# A nanobody against a DUF503 domain-containing protein

Target, a DUF503 domain-containing protein from a Marinimicrobia bacterium: MAVGILHLELRLLSPRSLKEKRSILKPLKNYLQKTHGVSVAEVEHQDSWQLTGLEIALVSNDRSFLQTALSQLSRSLENKFPVMLSREQVELR

Starting nanobody (VHH): QVQLQESGGGLVQAGGSLRVSCAASGRTSSIYVMAWFRQAPGKEREFLAAMLRSGRTYYGDSVRGRFTISRDYAKNSVDLQLDGLRPEDTAVYYCAAAEWFYRDFAPENYDYWGQGTQVTVSS

Modelled complex:
Amino acid sequence: MAVGILHLELRLLSPRSLKEKRSILKPLKNYLQKTHGVSVAEVEHQDSWQLTGLEIALVSNDRSFLQTALSQLSRSLENKFPVMLSREQVELR
Amino acid sequence: QVQLQESGGGLVQAGGSLRVSCAASGRTSSIYVMAWFRQAPGKEREFLAAMLRSGRTYYGDSVRGRFTISRDYAKNSVDLQLDGLRPEDTAVYYCAAAEWFYRDFAPENYDYWGQGTQVTVSS
């Protein structure tokens, strides 16, 4: 049994206010939760409209599955939302 | 606690090809990205290519289309195929690794470095 955590920093390409940031993040977090079955929270850059730091978690007894599933999420987000990857790391606990 | 060892450097004629390899040992489970840089005399280290644990790859503009990064699972190595070599490709080629991937490709973001392998391209 393992917990996988994707530490993800994204640059938001369009917003000019925190209100506009929320209008991107709400559907983005929903997409992660519904389509990929993960838990997600913003943990850094809450006061920036240009950046967001997310922690994304998944539980499985298959560590290879965790690595693969979590490592692919940033590309999925870049393809669907107006965001760009800044940095990322996958941790297994 | 991670050690990187490059191999495969050498002398090659212009237009030729060479494959350099980077083997990682130690606590490699923490490595999320492996990358290749090079440094010519009197120049700063230049980003060439990176491969993330997911298999996603990135290339520097100067080498796009000529160099190919790949993973050899049998050897547990990350290789860089150098095609269409030119005298200006002459440099020490370095392997680097990090726990975090940063999109700016800055050398400062890498925690572990190999000792480098010399690639020399004659005209």
């Amino acid at each position: 049994m393992a917990v996988g955590i994707l530490h993800l920093e994204l640059r938001l390409l369009s917003p000019r206010s925190l209100k506009e940031k929320r209008s991107i993040l709400k559907p983005l977090k929903n997409y992660l939760q519904k389509t990929h079955g993960v838990s997600v929270a913003e943990v850094e850059h809450q006061d920036s409209w240009q950046l967001t730091g997310l922690e994304i978690a998944l539980v499985s007894n298959d560590r290879s599955f965790l690595q693969t599933a979590l490592s692919q999420l940033s590309r999925s987000l870049e393809n669907k939302f107006p965001v760009m990857l800044s940095r990322e790391q996958v941790e297994l606990r | 606690q991670v050690q990187l060892q490059e191999s495969g450097g050498g002398l090659v004629q212009a237009g030729g090809s060479l494959r350099v390899s980077c083997a990682a040992s130690g606590r490699t489970s923490s490595i999320y990205v492996m990358a290749w840089f090079r440094q010519a005399p009197g120049k700063e280290r230049e980003f060439l290519a990176a491969m993330l644990r997911s298999g996603r790859t990135y290339y520097g503009d100067s080498v796009r289309g000529r160099f190919t990064i790949s993973r050899d699972y049998a050897k547990n190595s990350v290789d860089l195929q150098l095609d269409g070599l030119r005298p200006e490709d002459t440099a020490v080629y370095y392997c680097a690794a990090a726990e975090w991937f940063y999109r700016d490709f800055a050398p400062e973001n890498y925690d572990y470095w190999g000792q480098g392998t010399q690639v020399t391209v004659s005209s």

The site comprised a helical surface of the target, from Gln67 to Glu78, and a strand from Met84 to Val90, with His7 nearby. The binder's CDR3 lay along the strand, where its Phe101 and Arg103 formed backbone hydrogen bonds with the target's Glu88 and Ser86. CDR1 met the end of this strand, and CDR2 faced the helix. Residues are numbered sequentially along each chain, without an antibody numbering scheme.

All structures and binding outcomes here were computed, and none was measured experimentally. Every substitution was made in the binder, and each mutant was compared with the best design so far.

## 1. F101Y

With F101Y, predicted binding suffered. Like phenylalanine, the tyrosine packed against the target's Leu85 and Glu88 and kept the backbone hydrogen bond to Glu88, while the binder's Arg103 traded contact with Ser86 for Met84. The added hydroxyl found no partner and may have been costly to bury beside a leucine. Phe101 stayed.

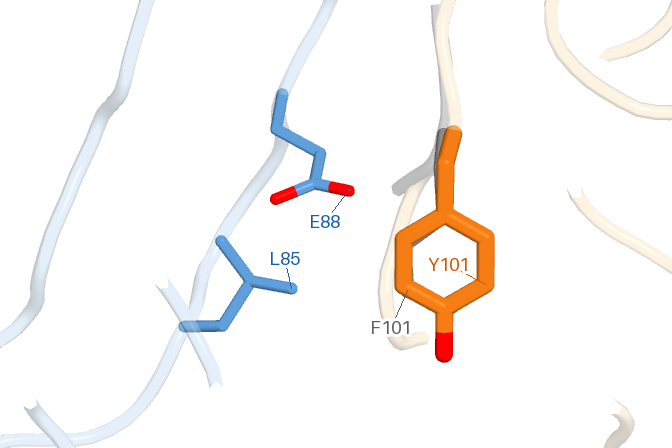
F101Y beside the target's Leu85 and Glu88, with the old side chain gray, the new one orange and target residues blue. Dashes in these pictures mark polar contacts in a single prediction; a bond that most other predictions lack is treated as absent in the text.

## 2. R56K/R103Q

Under R56K/R103Q, modelled binding was far worse. The binder's Arg56 had formed a salt bridge with the target's Glu78, and its Arg103 had rested on Leu85 and Ser86. The mutant could not be placed reliably, so its contacts were unknown. Neither substitution could be blamed alone, and both were dropped.

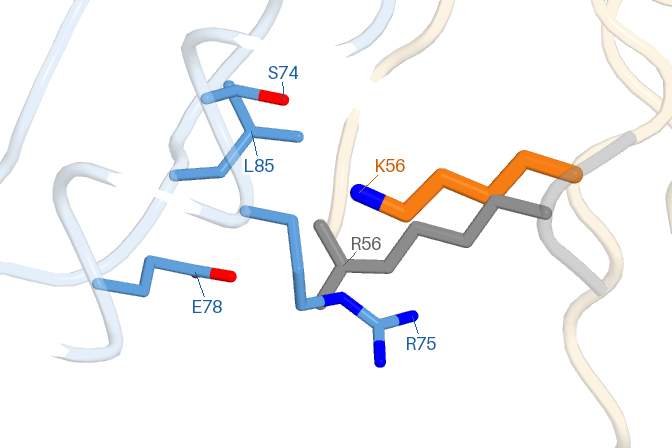
R56K with the target's Ser74, Arg75, Glu78 and Leu85.

## 3. L52H/Y102D

L52H/Y102D left the binder about equally potent in the prediction. In CDR2, Leu52 had only grazed the target's Glu88, whereas histidine hydrogen-bonded to it. In CDR3, aspartate kept Tyr102's packing against the target's Arg87 and added a salt bridge. Contacts along the helix also shifted. The new polar bonds may only have repaid the cost of shedding water, or one substitution may have offset the other. Neither was kept.

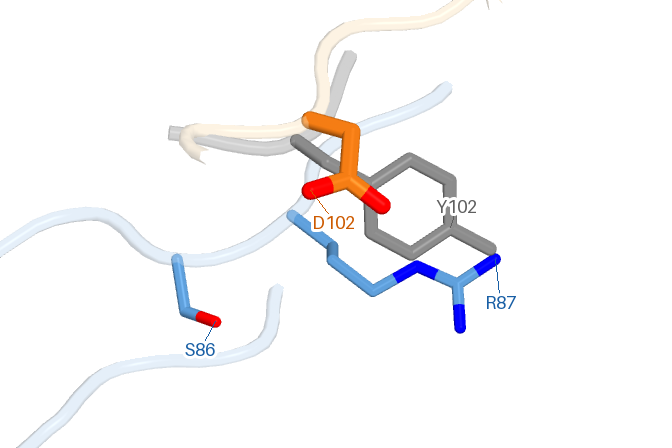
Y102D with the target's Ser86 and Arg87.

## 4. L52Y

When L52Y was made, computed recognition of the target deteriorated sharply. No dependable arrangement of the complex emerged. Leucine's light contact with the target's Glu88 evidently need not have meant room for a large aromatic ring, and Leu52 remained.

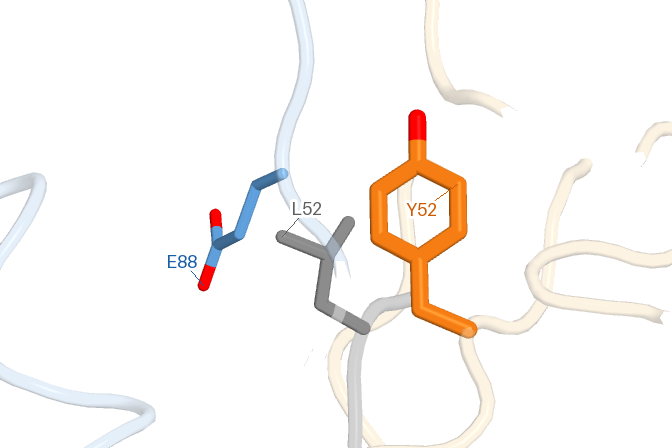
L52Y near the target's Glu88.

## 5. Y102N

With Y102N, predicted binding improved. Tyrosine had simply packed against the target's Arg87; asparagine both packed and hydrogen-bonded there, and the binder's Arg103 gained contact with Met84. An amide oxygen can accept a hydrogen bond from arginine, so a compact polar group plausibly suited this spot. This mutant became the best design so far.

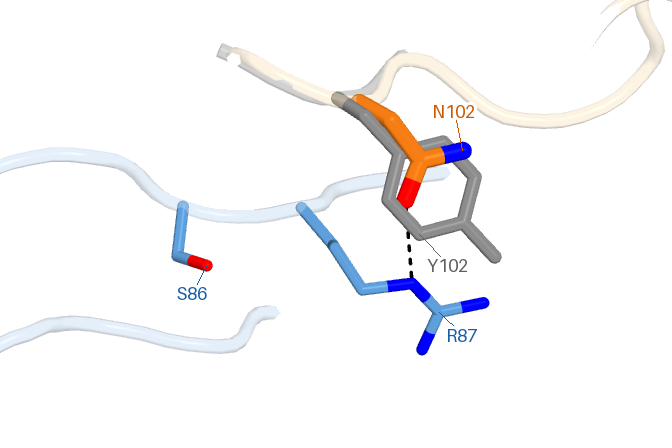
Y102N with the target's Ser86 and Arg87.

## 6. R103K

Under R103K, modelled binding was worse. Arg103 had by now formed a salt bridge with the target's Glu78, packed on Met84 and Ser86, and hydrogen-bonded to the Leu85 backbone. Lysine kept the salt bridge and the backbone pairing with Ser86, but packed on Leu85 instead and lacked the bond to its backbone. The binder's Asn102 also lost its hydrogen bond to Arg87. Charge alone apparently could not replace arginine's broad, multiply bonding tip, and Arg103 was retained.

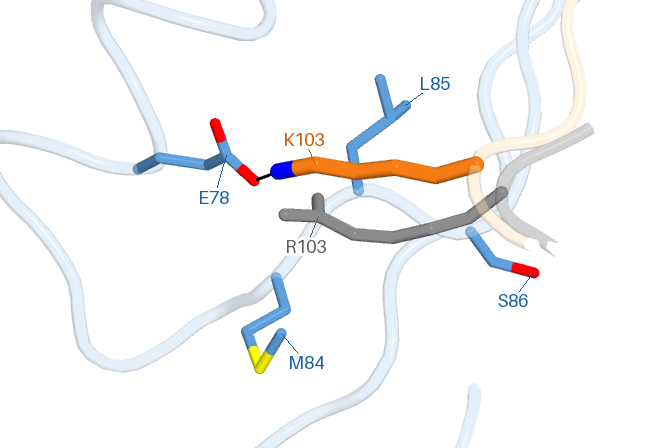
R103K among the target's Glu78, Met84, Leu85 and Ser86.

## 7. F101N/R103F

F101N/R103F rendered the binder far less potent in the prediction, with no trustworthy bound structure. The pair removed both the ring that had lain on the target's Leu85 and Glu88 and the charge that had met Glu78. Either loss might have unsettled CDR3 along the strand, but their effects could not be separated. Both substitutions were discarded.

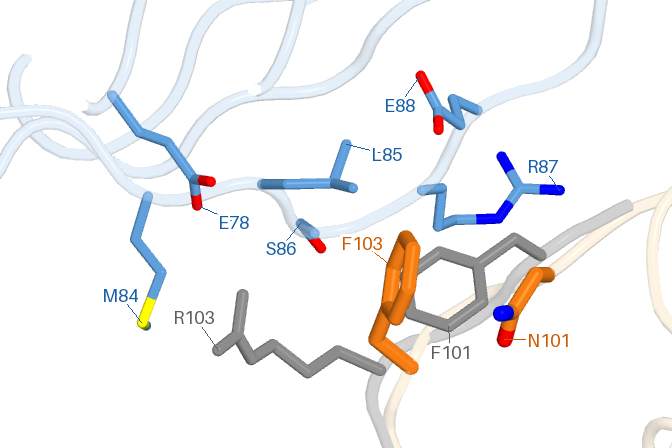
F101N/R103F laid onto the earlier design's pose, with the target's Glu78 and Met84 through Glu88.

## 8. L52E

Once L52E was made, computed recognition deteriorated greatly, and the binder's placement became uncertain. A carboxylate in place of leucine would have sat near the target's Glu88, so repulsion between like charges was a plausible cause. The substitution was not kept.

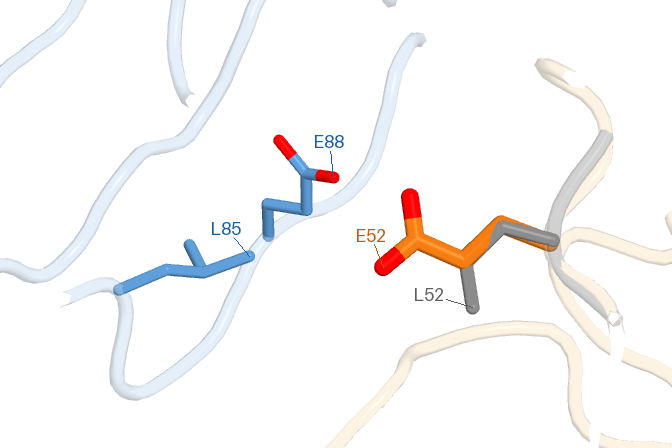
L52E laid onto the earlier design's pose, near the target's Leu85 and Glu88.

## 9. Y32N

In the case of Y32N, predicted binding improved. Tyr32, in CDR1, had hydrogen-bonded to the target's Glu88 and packed along Glu88, Gln89 and Val90. Asparagine gave up Glu88, stayed against the other two and hydrogen-bonded to the Val90 backbone. Although the binder's Glu99 lost a backbone hydrogen bond to Gln89, a short amide seemed to fit the strand better than a ring. Y32N was carried forward.

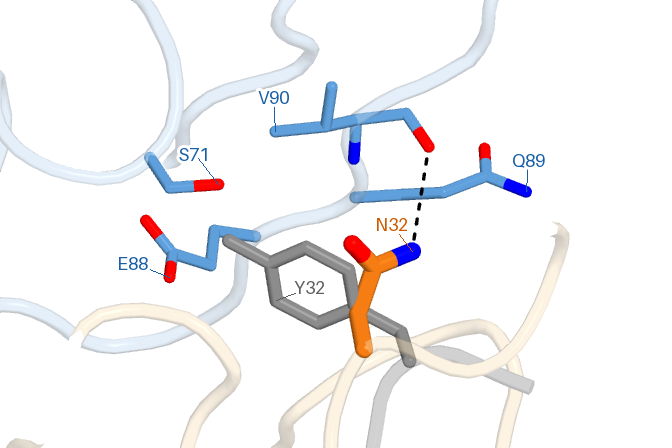
Y32N with the target's Ser71, Glu88, Gln89 and Val90.

## 10. S29A/Y58F

Under S29A/Y58F, modelled binding was better. Each substitution removed a hydroxyl. Ser29 in CDR1 had made a backbone hydrogen bond to the target's Gln67, which alanine only brushed. Tyr58 in CDR2 had skimmed the target's Leu85, and phenylalanine had no persistent contact. These contacts did not explain the gain, nor could either substitution be credited alone. Both were adopted.

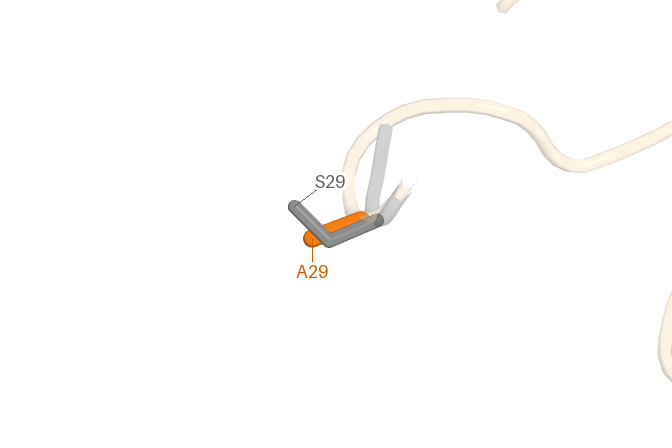
S29A, with no target residue close enough to be drawn.

## 11. L52F

L52F made the binder much less potent in the prediction. Phenylalanine packed on the target's Leu85 and Glu88, which leucine had scarcely reached. However, the binder's Asn32 lost its packing on Val90, Arg53 its hydrogen bond to Gln67, and Phe101 its packing on Glu88. The ring seemed to win contact at its neighbors' expense, and was rejected.

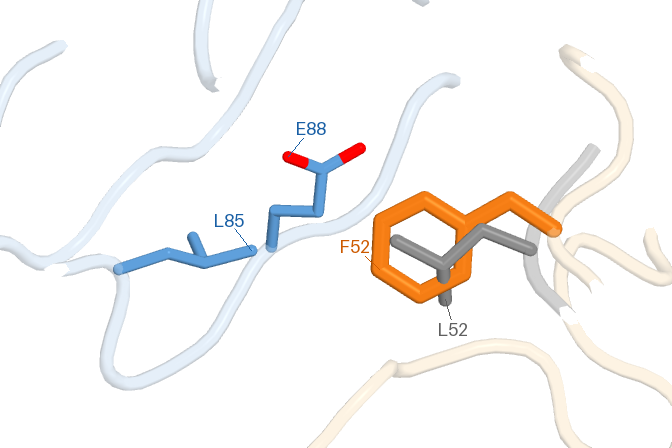
L52F beside the target's Leu85 and Glu88.

## 12. S54M

When S54M was made, computed recognition deteriorated. Ser54 in CDR2 had packed on the target's Ser71, and methionine extended the contact to Thr68. A long, flexible, nonpolar chain may have gained too little on this polar stretch of helix to pay for its lost freedom. Ser54 stayed.

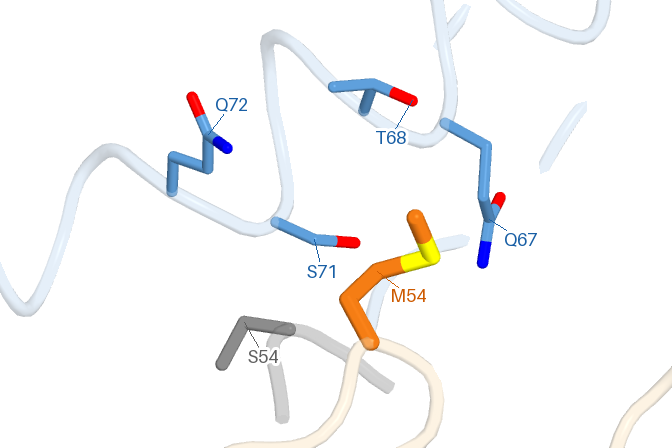
S54M with the target's Gln67, Thr68, Ser71 and Gln72.

## 13. L52V

With L52V, predicted binding suffered. The shorter valine lost even leucine's faint contact with the target's Leu85 and Glu88, and the binder's Asn102 no longer hydrogen-bonded to Arg87. Leucine may have filled a space that supported the surrounding loops, and it was retained.

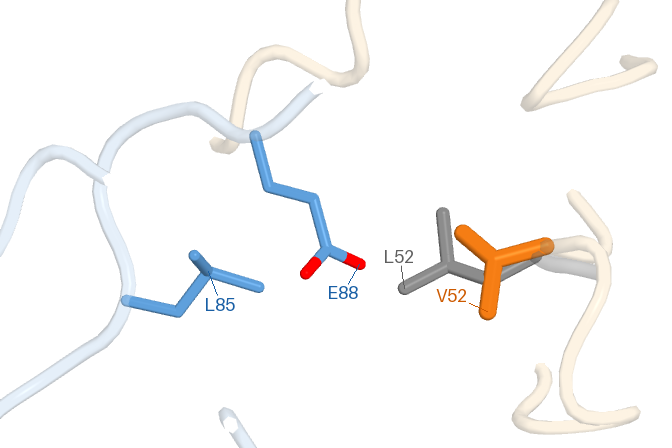
L52V near the target's Leu85 and Glu88.

## 14. R56H

Under R56H, modelled binding was worse. Histidine still packed on the target's Arg75 and avoided placing a positive charge beside it, but lost the salt bridge to Glu78. That bridge apparently outweighed the repulsion, and the shorter, mostly neutral histidine could not supply it. Arg56 was kept.

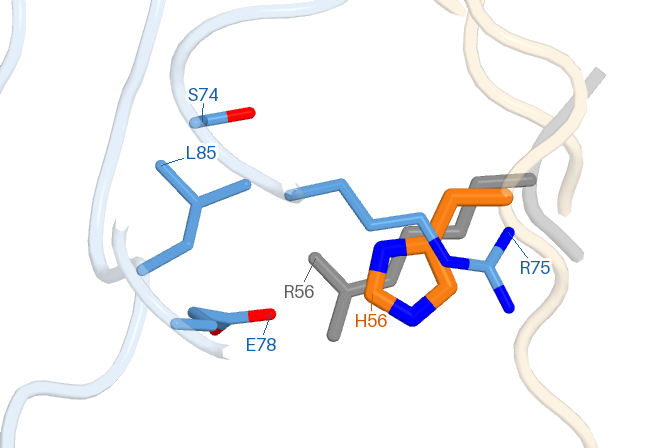
R56H with the target's Ser74, Arg75, Glu78 and Leu85.

## 15. R103T

R103T left the binder less potent in the prediction. Threonine preserved the backbone pairing with the target's Ser86, and packed on and hydrogen-bonded to Leu85 and Ser86. It reached neither Glu78 nor Met84, and the binder's Arg53 lost its hydrogen bond to Gln67. Together with the lysine mutant, this suggested that arginine served by engaging helix and strand at once. Arg103 remained.

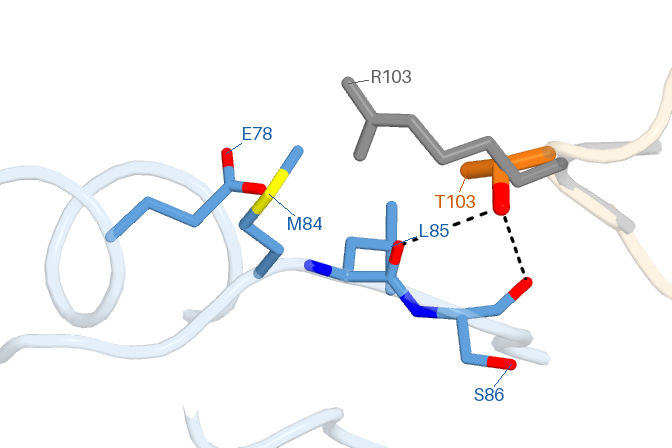
R103T among the target's Glu78, Met84, Leu85 and Ser86.

## 16. N32W

Once N32W was made, computed recognition deteriorated markedly. Tryptophan packed on the target's Ser71, Glu88 and Val90 and hydrogen-bonded to Glu88, but forfeited asparagine's bond to the Val90 backbone. As with the original tyrosine, a large ring bonded to Glu88 seemed a poorer fit than a small amide bonded to the main chain. Asn32 stayed.

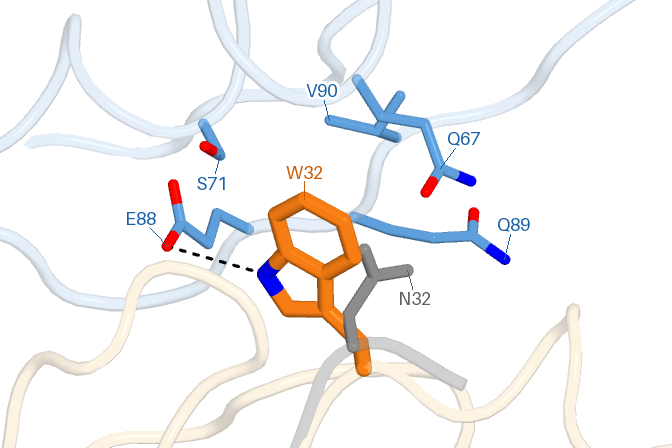
N32W with the target's Gln67, Ser71, Glu88, Gln89 and Val90.

## 17. F101L

In the case of F101L, predicted binding suffered badly. Leucine kept the packing on the target's Leu85 and Glu88 and the backbone hydrogen bond. Elsewhere, the binder's Arg53 lost its bond to Gln67 and Arg103 its contact with Met84. The local contacts gave little explanation, though a flat ring may have seated the loop more firmly than a branched chain. Leucine was not adopted.

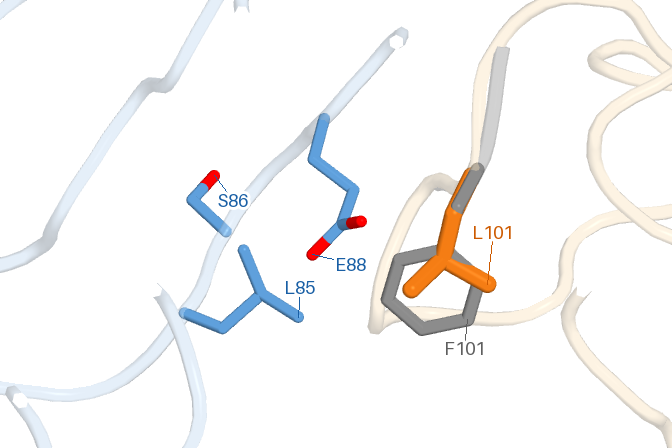
F101L with the target's Leu85, Ser86 and Glu88.

## 18. L52R

Under L52R, modelled binding was far worse. Where leucine had made only glancing contact, arginine formed a salt bridge with the target's Glu88 and a hydrogen bond to the Ser71 backbone. Meanwhile the binder's Arg53, Asn102 and Arg103 lost interactions with Gln67, Arg87 and Met84, respectively. Accommodating the long side chain probably disturbed the wider interface despite its complementary charge. Leu52 was kept.

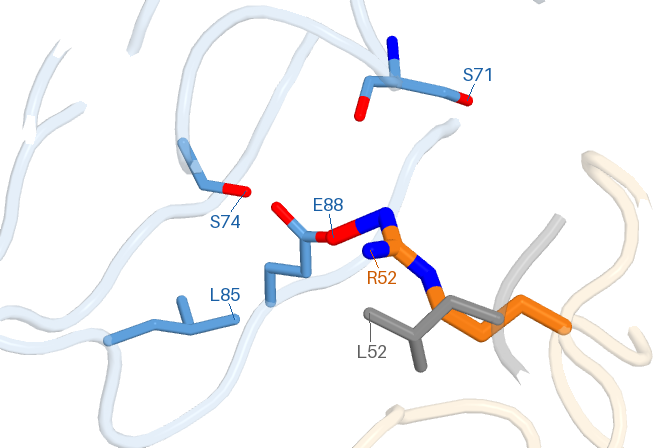
L52R with the target's Ser71, Ser74, Leu85 and Glu88.

## 19. F101W

F101W rendered the binder much less potent in the prediction. Tryptophan kept the backbone hydrogen bond to the target's Glu88 and the contact with Leu85, but packed on Ser86 and Arg87 in place of Glu88. The larger ring apparently could not sit as phenylalanine had, and the substitution was dropped.

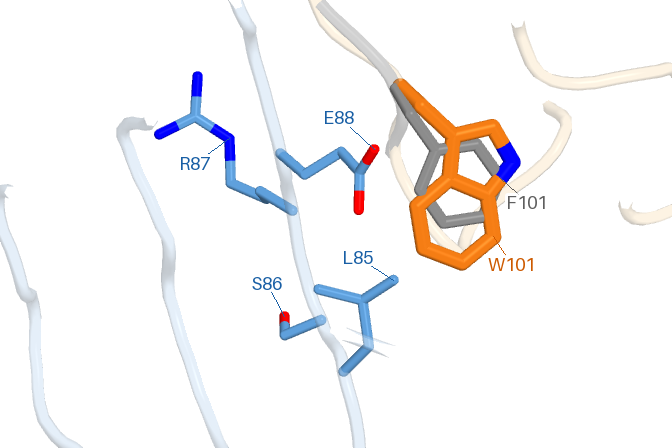
F101W with the target's Leu85, Ser86, Arg87 and Glu88.

## The final design and the target's preferences

The best design overall was the tenth mutant, which carried S29A/Y32N/Y58F/Y102N. Its predicted binding was far better than that of the starting nanobody, and its interface was modelled with confidence.

Final nanobody: QVQLQESGGGLVQAGGSLRVSCAASGRTASINVMAWFRQAPGKEREFLAAMLRSGRTFYGDSVRGRFTISRDYAKNSVDLQLDGLRPEDTAVYYCAAAEWFNRDFAPENYDYWGQGTQVTVSS

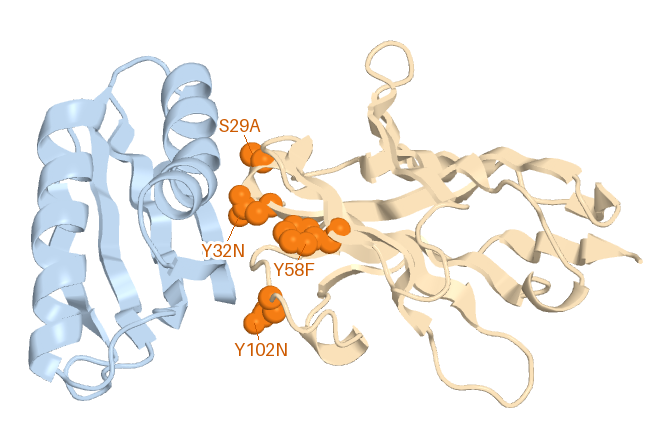
The whole final complex, with the target pale blue, the binder pale orange and side chains that differ from the start as orange spheres.

The predictions favored a CDR3 paired backbone to backbone with the target's Ser86 and Glu88. Along this strand, the binder did best with phenylalanine at 101 against Leu85 and Glu88, a small amide at 102 bonded to Arg87, and arginine at 103 linking Glu78 to the strand. The binder's Trp100, never varied, covered His7 and Arg87 through Gln89. In CDR1, asparagine at 32 was preferred to large rings, probably for its bond to the target's Val90 backbone.

On the helix, the predictions favored the binder's Arg56 paired with Glu78 and a small serine at 54 against Ser71, while the untested Arg53 bonded to Gln67. Binder position 52 was best left as leucine despite its minimal contact; histidine was tolerated, but was tried only alongside Y102D. Ala29 and Phe58 helped as a pair, for reasons that remained unclear.

The predictions argued against tyrosine, phenylalanine, valine or a charged residue at 52, against altering the size or polarity of Phe101, and against replacing Arg56 or Arg103. An added contact or salt bridge was no assurance of better predicted binding, especially when it came at the cost of interactions elsewhere.